Side-chain substitutions in a minibinder against the penicillinase repressor

The target is the penicillinase repressor from Enterococcus.

Target sequence: MKITNKELEILQILWASETALNAKQISEFKEGMIMSTVQTTLRKLLQKELIRVDDIIYSGTVLSRTFAPTLTQEAFIAMQYQNLSIANFVSHLLKNKKSKENDQELKEVYEILKEKTEGK

Starting binder sequence: SLEEIAKALEEEDKAEYFRQELSEGFDSIEAQLRYVTVLAEIIYARLKQIKNDPENRRTRARLIANFNKLQDLKEELEAEQ

Structure prediction before any mutation:
């Protein structure tokens, strides 16, 4: 599923929050967030079902929706990487390490993942 | 009528109904915004009237969906000002 940078930014705010947030609260989370852009982005996230309306509350004299994510951040990442092969995923992790190569530890990780995959 | 409007707010896919009511009843964007605000307040009152339990899940979902449509209409009207 493709999402824009603004959509991801709002999702990250919602994932970091312990409570559902309305558009005003989201716009106040980072400097430079414009309310009209937040509202447009929330509408697109609702259409993609990546967020849901949790409640309707007054914000001052105006009724507003509060929003919560439909997926955890981990579930969203897993959805984006659904088609990765286990070998490619492990190879990517190995490239990101700064320590000396530890072939024995890496082989152990490979065998564990291979066993879990083949057990299906 | 108020009863017809309240019943419509509990049903799905009423965007055309809301747009028709706006075009027939109100000539200014300010008046149209007031109408949308009253409908949103009716939805809020109905949501507070019914319990948030499994028996009311579908009715609550329909009310929220129509609130979302009212918010979309509000944003369209505000962009026309």
């Amino acid at each position: 599923m493709k999402i824009t940078n603004k959509e991801l930014e709002i999702l990250q705010i919602l994932w970091a929050s312990e409570t559902a947030l309305n558009a005003k609260q989201i716009s106040e989370f980072k400097e430079g967030m414009i309310m009209s852009t937040v509202q447009t982005t929330l509408r697109k996230l609702l259409q993609k079902e990546l967020i849901r309306v949790d409640d309707i509350i007054y914000s001052g004299t105006v009724l507003s929706r509060t929003f919560a994510p439909t997926l955890t951040q981990e579930a969203f990442i897993a959805m984006q990487y659904q088609n990765l092969s286990i070998a490619n995923f492990v190879s990517h992790l190995l490239k990101n390490k700064k320590s000396k190569e530890n072939d024995q530890e890496l082989k152990e990780v490979y065998e564990i993942l291979k066993e879990k995959t083949e057990g299906k | 009528s108020l009863e017809e409007i309240a019943k419509a707010l509990e049903e799905e896919d009423k965007a055309e109904y809301f747009r028709q009511e706006l075009s027939e009843g109100f000539d200014s964007i300010e008046a149209q915004l007031r109408y949308v605000t009253v409908l949103a307040e009716i939805i809020y009152a109905r949501l507070k009237q019914i319990k948030n339990d499994p028996e009311n899940r579908r009715t609550r979902a329909r009310l929220i969906a129509n609130f979302n449509k009212l918010q979309d209409l509000k944003e369209e009207l505000e962009a026309e000002q």

All structures and binding outcomes here come from computation, not from experiment.

The first variant makes the substitution Asn68→Thr in the binder's fourth helix, and in silico it is about level with the starting design, our initial reference. Asn68 hydrogen-bonds to the target's Arg65, whereas the shorter threonine only grazes that arginine and target Val53. Elsewhere, binder Leu47 settles against target Ile56 and binder Arg60 forms a salt bridge with target Asp55, which may offset the lost bond. The starting design remains the reference.

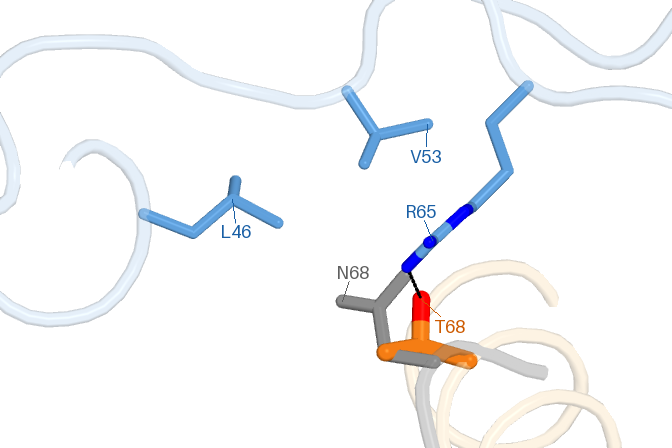
Asn68→Thr, with the old side chain in gray, the new one in orange and the target's Leu46, Val53 and Arg65 in blue. These views use one predicted model apiece and draw its polar contacts as dashes; the text follows the consensus of the predictions, so the two can differ.

Asp72→Asn, a turn further along the same helix, underperforms the reference in silico. The aspartate makes only glancing contact with the target's Arg43, yet with asparagine the binder cannot be placed reliably. Since the two side chains are similar in size, the likely loss is the negative charge, which can attract an arginine without close contact. Asp72 stays.

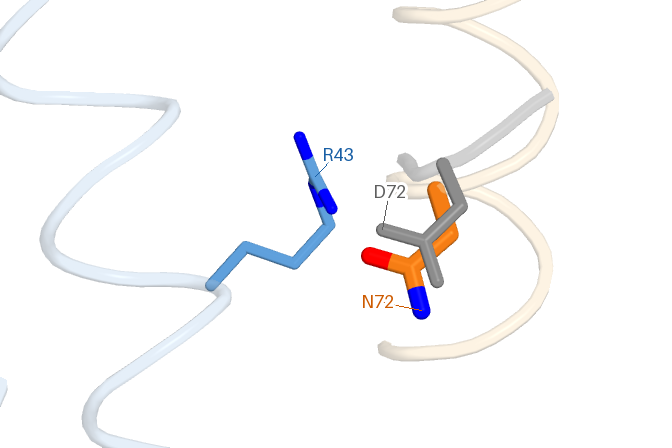
Asp72→Asn beside the target's Arg43.

With Lys48→Tyr + Ile64→Asn, the design underperforms in silico by a wide margin. In the reference, Lys48 on the third helix just brushes the target's Asp55 and Ile56, while Ile64 on the fourth rests against target Val53. The variant has no dependable bound structure to inspect. Putting a polar amide in place of a hydrophobic contact is a plausible cause, but the two effects cannot be separated, and neither substitution is kept.

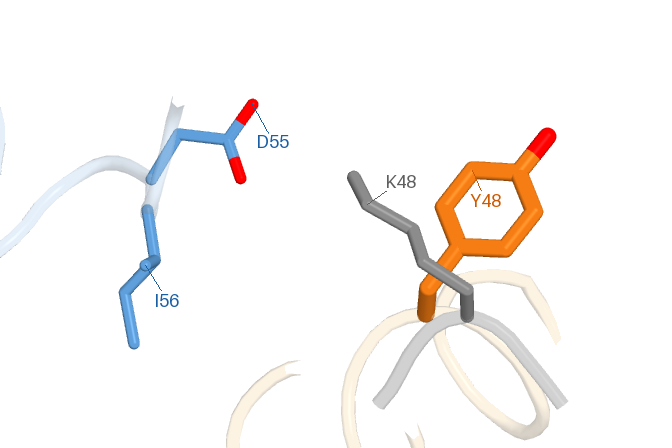
Lys48→Tyr near the target's Asp55 and Ile56, with the variant overlaid on the reference pose.

Leu47→Tyr + Lys48→Trp changes two neighbors in the third helix and far outperforms the reference in silico. Leu47 scarcely reaches the target's Ile56. Tyr47 lies against that residue, hydrogen-bonds to its backbone and also hydrogen-bonds to target Asp55. Trp48 finds no lasting partner on the target. Other binder residues join in: Lys51 forms a salt bridge with target Asp55, Arg60 hydrogen-bonds to the backbone of target Asp54, and Asp72 presses against target Arg43.

Tyrosine offers both a ring for nonpolar packing and a hydroxyl for hydrogen bonding, which seems well suited to a target strand that mixes hydrophobic and polar groups. The gain still belongs to the pair, since neither substitution is tested alone. Both enter the new reference.

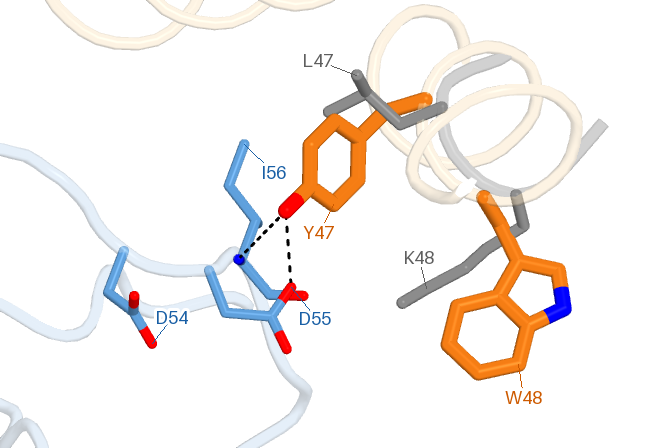
Leu47→Tyr + Lys48→Trp with the target's Asp54, Asp55 and Ile56.

Next comes Tyr47→Gln + Asp72→Trp, which underperforms heavily in silico. It removes the tyrosine that engages the target's Asp55 and Ile56 along with the acid beside target Arg43, and no trustworthy binding arrangement emerges. Glutamine can hydrogen-bond but lacks a ring, while tryptophan is bulky and uncharged, so either change could be responsible. The reference is unchanged.

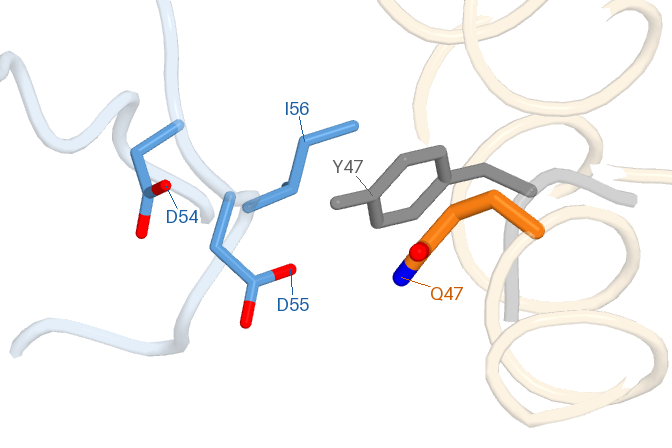
Tyr47→Gln next to the target's Asp54, Asp55 and Ile56.

The fourth-helix pair Phe67→Leu + Asp72→Ala greatly underperforms the reference in silico. Phe67 normally nestles among the target's Ile56, Leu63 and Arg65, and Asp72 lies against target Arg43. With both side chains made smaller, the binder's position becomes uncertain. Leucine may cover too little of the surface that the ring spans, and alanine offers no charge to the arginine, though their shares of the loss are unknown. Both are discarded.

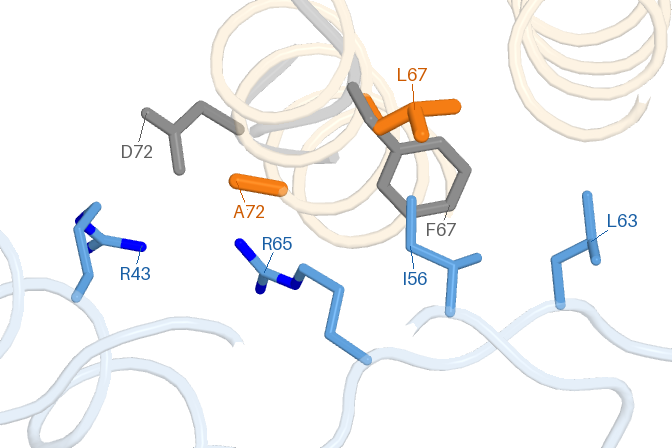
Phe67→Leu + Asp72→Ala superimposed on the reference pose, with the target's Arg43, Ile56, Leu63 and Arg65.

Val38→Ser, in the binder's third helix, outperforms the reference in silico. Neither the valine nor the smaller, polar serine holds a steady contact with the target, so the interface does not explain the gain. An effect on the binder's own structure is possible. Ser38 is carried forward in the new reference.

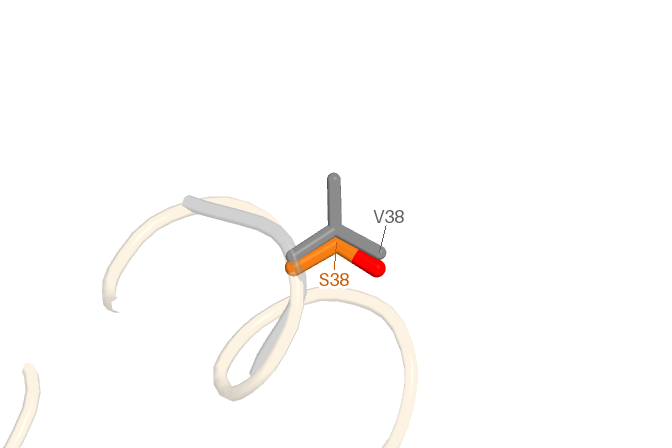
Val38→Ser, with no target residue near enough to draw.

A variant carrying Gln71→Trp + Glu75→Asn in the fourth helix underperforms in silico. Trp71 keeps the glutamine's contact with the target's Arg65 and extends to target Ser64. Asn75, however, gives up both the glutamate's packing against target Gln39 and its salt bridge with target Arg43. Binder Asp72 now bridges to that arginine, but this and the broader tryptophan contact apparently do not make up the difference. The pair is not adopted.

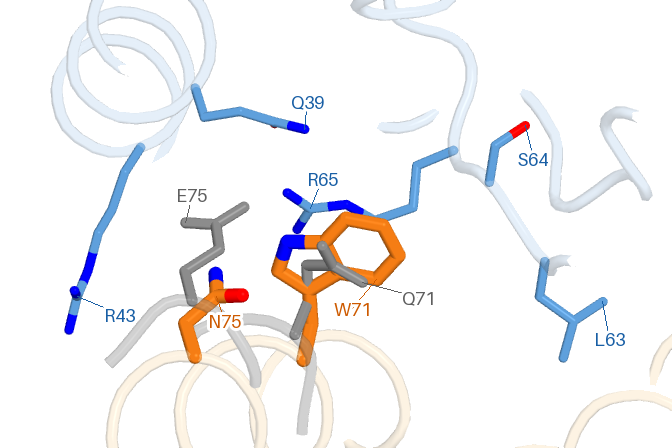
Gln71→Trp + Glu75→Asn with the target's Gln39, Arg43, Leu63, Ser64 and Arg65.

Lys51→Tyr + Glu75→Gln underperforms the reference by a large margin in silico. In the binder's loop, Tyr51 replaces a salt bridge to the target's Asp55 with a hydrogen bond. Gln75 still touches target Gln39 but cannot form the salt bridge with target Arg43. Binder Trp48 gains contact with target Asp55 and a hydrogen bond to the backbone of target Ile56, while binder Tyr47 and Arg60 lose their bonds to the target backbone. Neutral side chains seem poor replacements for these charge pairs, at least when both go at once, and the reference stands.

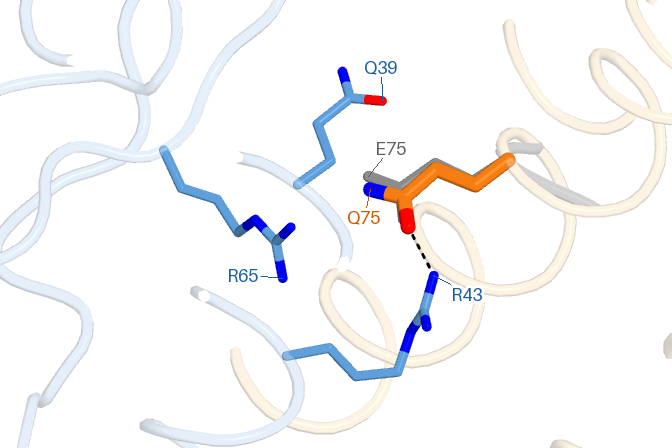
Glu75→Gln near the target's Gln39, Arg43 and Arg65.

With Glu21→Arg + Gln71→Glu, the binder outperforms the reference in silico. Position 21, in the second helix, has no persistent target contact before or after. Glu71 lies against the target's Arg65 just as the glutamine does. A negative charge beside that arginine may help, although no salt bridge appears, and an indirect contribution from Arg21 cannot be excluded. This variant becomes the reference.

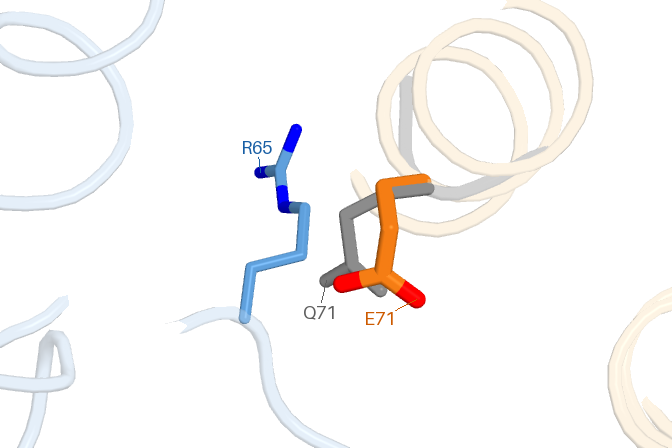
Gln71→Glu beside the target's Arg65.

Arg62→Gln, in the binder's fourth helix, underperforms in silico. Neither side chain engages the target consistently, so the contacts leave this result unexplained. Arg62 is retained.

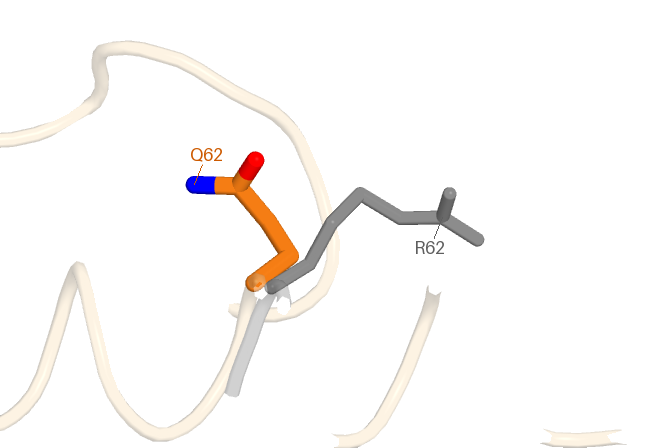
Arg62→Gln, with no target residue within drawing range.

Thr59→Ser, earlier in that helix, roughly matches the reference in silico. The substitution removes only a methyl group, and neither residue has a stable contact with the target, which fits the lack of effect. The reference keeps Thr59.

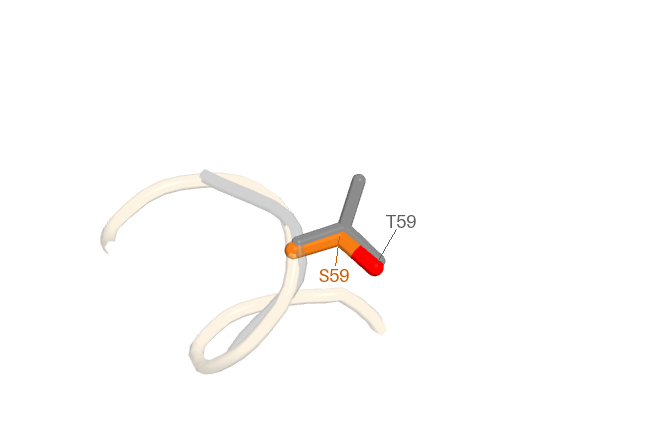
Thr59→Ser, with no target residue close enough to show.

The combination Lys14→Phe + Ala40→Gly underperforms the reference in silico. Position 14 in the second helix has no regular target partner in either form, and position 40 in the third only skims the target's Leu63 as alanine or glycine. Binder Glu41 even gains a hydrogen bond to target Tyr58 and contact with target Leu63, so the contacts do not account for the decline. Glycine's tendency to destabilize helices is one possible cause. Neither substitution is carried forward.

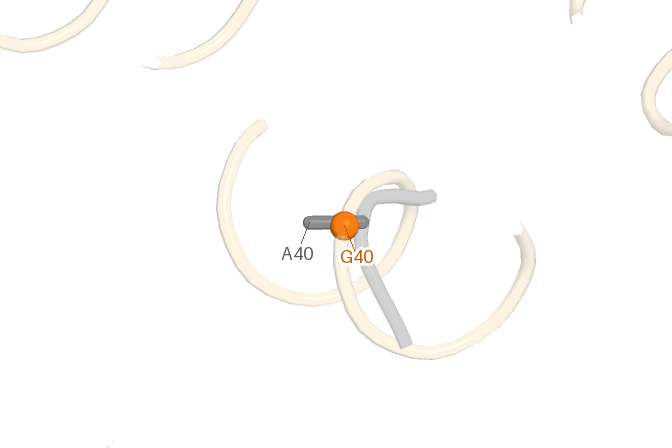
Ala40→Gly, with no target residue near enough to appear.

On its own, Glu75→Ser underperforms in silico. Glutamate reaches from the binder's fourth helix to a target helix, where it lies against Gln39 and forms a salt bridge with Arg43. The short, neutral serine maintains neither contact. This variant isolates position 75 and, in agreement with the earlier asparagine and glutamine variants, suggests that a long acidic side chain suits it. Glu75 stays.

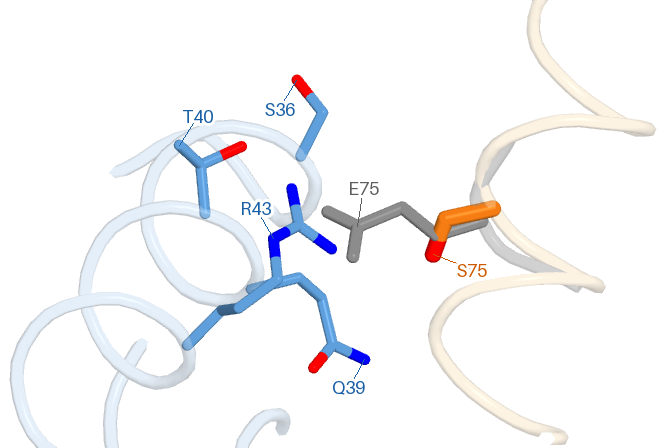
Glu75→Ser with the target's Ser36, Gln39, Thr40 and Arg43.

Tyr44→Glu, in the third helix, underperforms severely in silico. Tyr44 covers a patch formed by the target's Ile56, Tyr58 and Leu63, and with glutamate there is no convincing model of the complex. That largely hydrophobic patch probably favors a broad ring over a carboxylate, which is costly to strip of water. The reference retains its tyrosine.

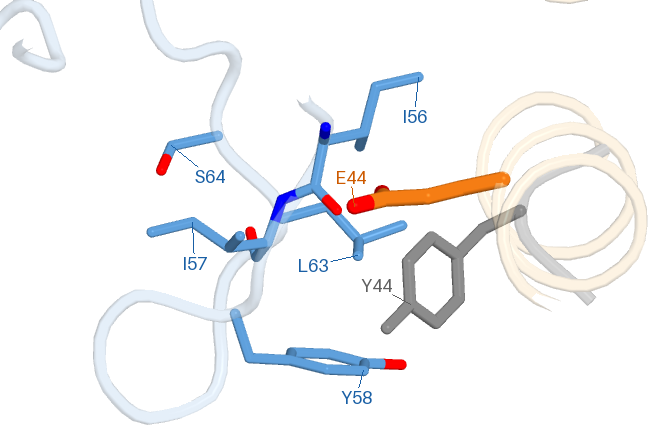
Tyr44→Glu laid over the reference pose, with the target's Ile56, Ile57, Tyr58, Leu63 and Ser64.

The variant Ile5→Leu + Asn68→Thr underperforms the reference in silico. Position 5, in the first helix, makes no sustained target contact either way. This time Thr68 preserves the hydrogen bond to the target's Arg65 and also rests against it, but binder Tyr47 loses its bond to the backbone of target Ile56. Because Asn68→Thr alone is about neutral in the starting design, the decline could reflect Leu5 or the way threonine fits the altered interface. Both substitutions are dropped.

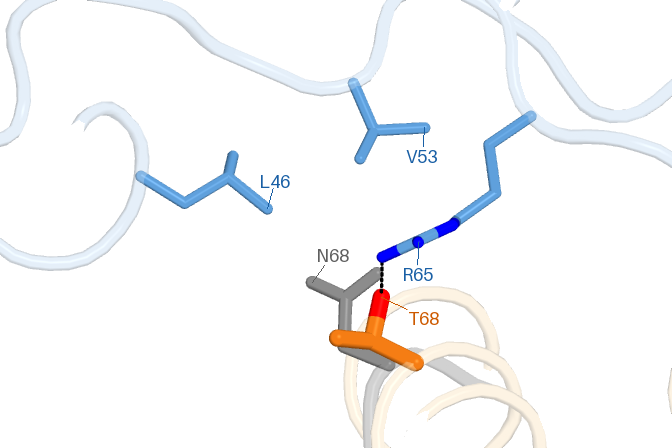
Asn68→Thr among the target's Leu46, Val53 and Arg65.

In silico, Tyr47→Lys + Lys51→Glu underperforms by a long way. Both original residues engage the target's Asp55, with Tyr47 also holding target Ile56, and the variant settles into no reliable pose. Although lysine might in principle pair with the aspartate, position 47 loses its ring and position 51 now presents an acid to an acid. Either could disrupt this part of the interface. The reference stays as it is.

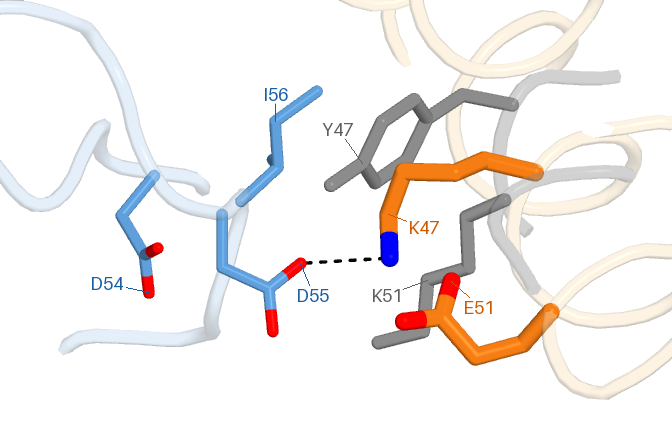
Tyr47→Lys + Lys51→Glu near the target's Asp54, Asp55 and Ile56.

Asn68→Glu + Glu71→Tyr, both in the fourth helix, strongly underperforms the reference in silico. Glu68 trades a hydrogen bond to the target's Arg65 for a salt bridge, and lies against that arginine and target Val53. Tyr71 keeps contact with target Arg65 and adds a hydrogen bond to target Gln39. Meanwhile, binder Tyr47 loses its bond to the backbone of target Ile56, and binder Asp72 no longer sits against target Arg43. The larger side chains may shift the binder, buying local contacts at the expense of more useful ones elsewhere. The variant is set aside.

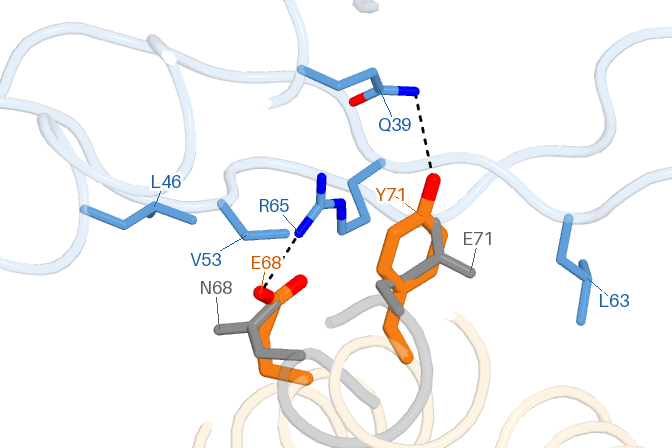
Asn68→Glu + Glu71→Tyr with the target's Gln39, Leu46, Val53, Leu63 and Arg65.

The best design overall carries Glu21→Arg + Val38→Ser + Leu47→Tyr + Lys48→Trp + Gln71→Glu. It far outperforms the starting design in silico, and its interface is predicted with confidence.

Final binder sequence: SLEEIAKALEEEDKAEYFRQRLSEGFDSIEAQLRYVTSLAEIIYARYWQIKNDPENRRTRARLIANFNKLEDLKEELEAEQ

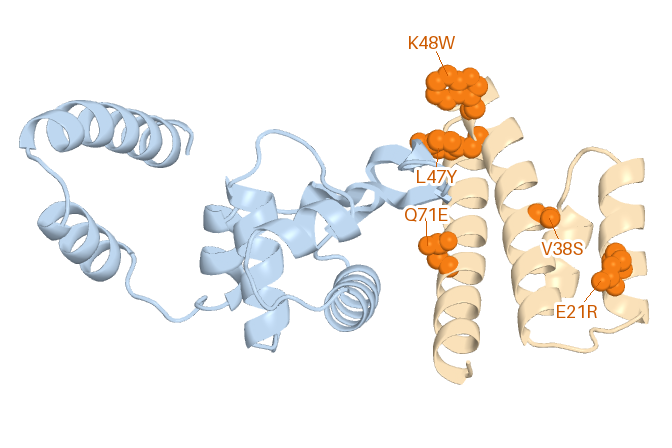
The whole final complex, with the target in pale blue, the binder in pale orange and the side chains that differ from the start as orange spheres.

Against this target, the predictions favor a binder that covers the nonpolar parts of the strands with aromatic and hydrophobic side chains. Binder Tyr44 sits on target Ile56, Tyr58 and Leu63, binder Phe67 on target Ile56, Leu63 and Arg65, and binder Ile64 on target Val53. Tyrosine at binder position 47 combines packing with hydrogen bonds to target Asp55 and the backbone of target Ile56. Of these binder positions only 44 is tested alone, so the case for the others rests on contacts and paired substitutions.

Around that core, the predictions favor complementary charges and hydrogen bonds. The target's Asp55 is met by binder Lys51, and the backbone of its Asp54 by binder Arg60. The target's Arg43 is met by the binder's acidic Asp72 and Glu75, and its Arg65 by binder Asn68 and Glu71. Binder Ser38 and Arg62 are also favored, for reasons the contacts do not reveal.

The predictions argue against putting an acid on the hydrophobic patch, shrinking the aromatic side chains at the interface, and removing or reversing the charges at binder positions 51, 72 and 75. They also give little reward for new contacts gained while established salt bridges or backbone hydrogen bonds are lost.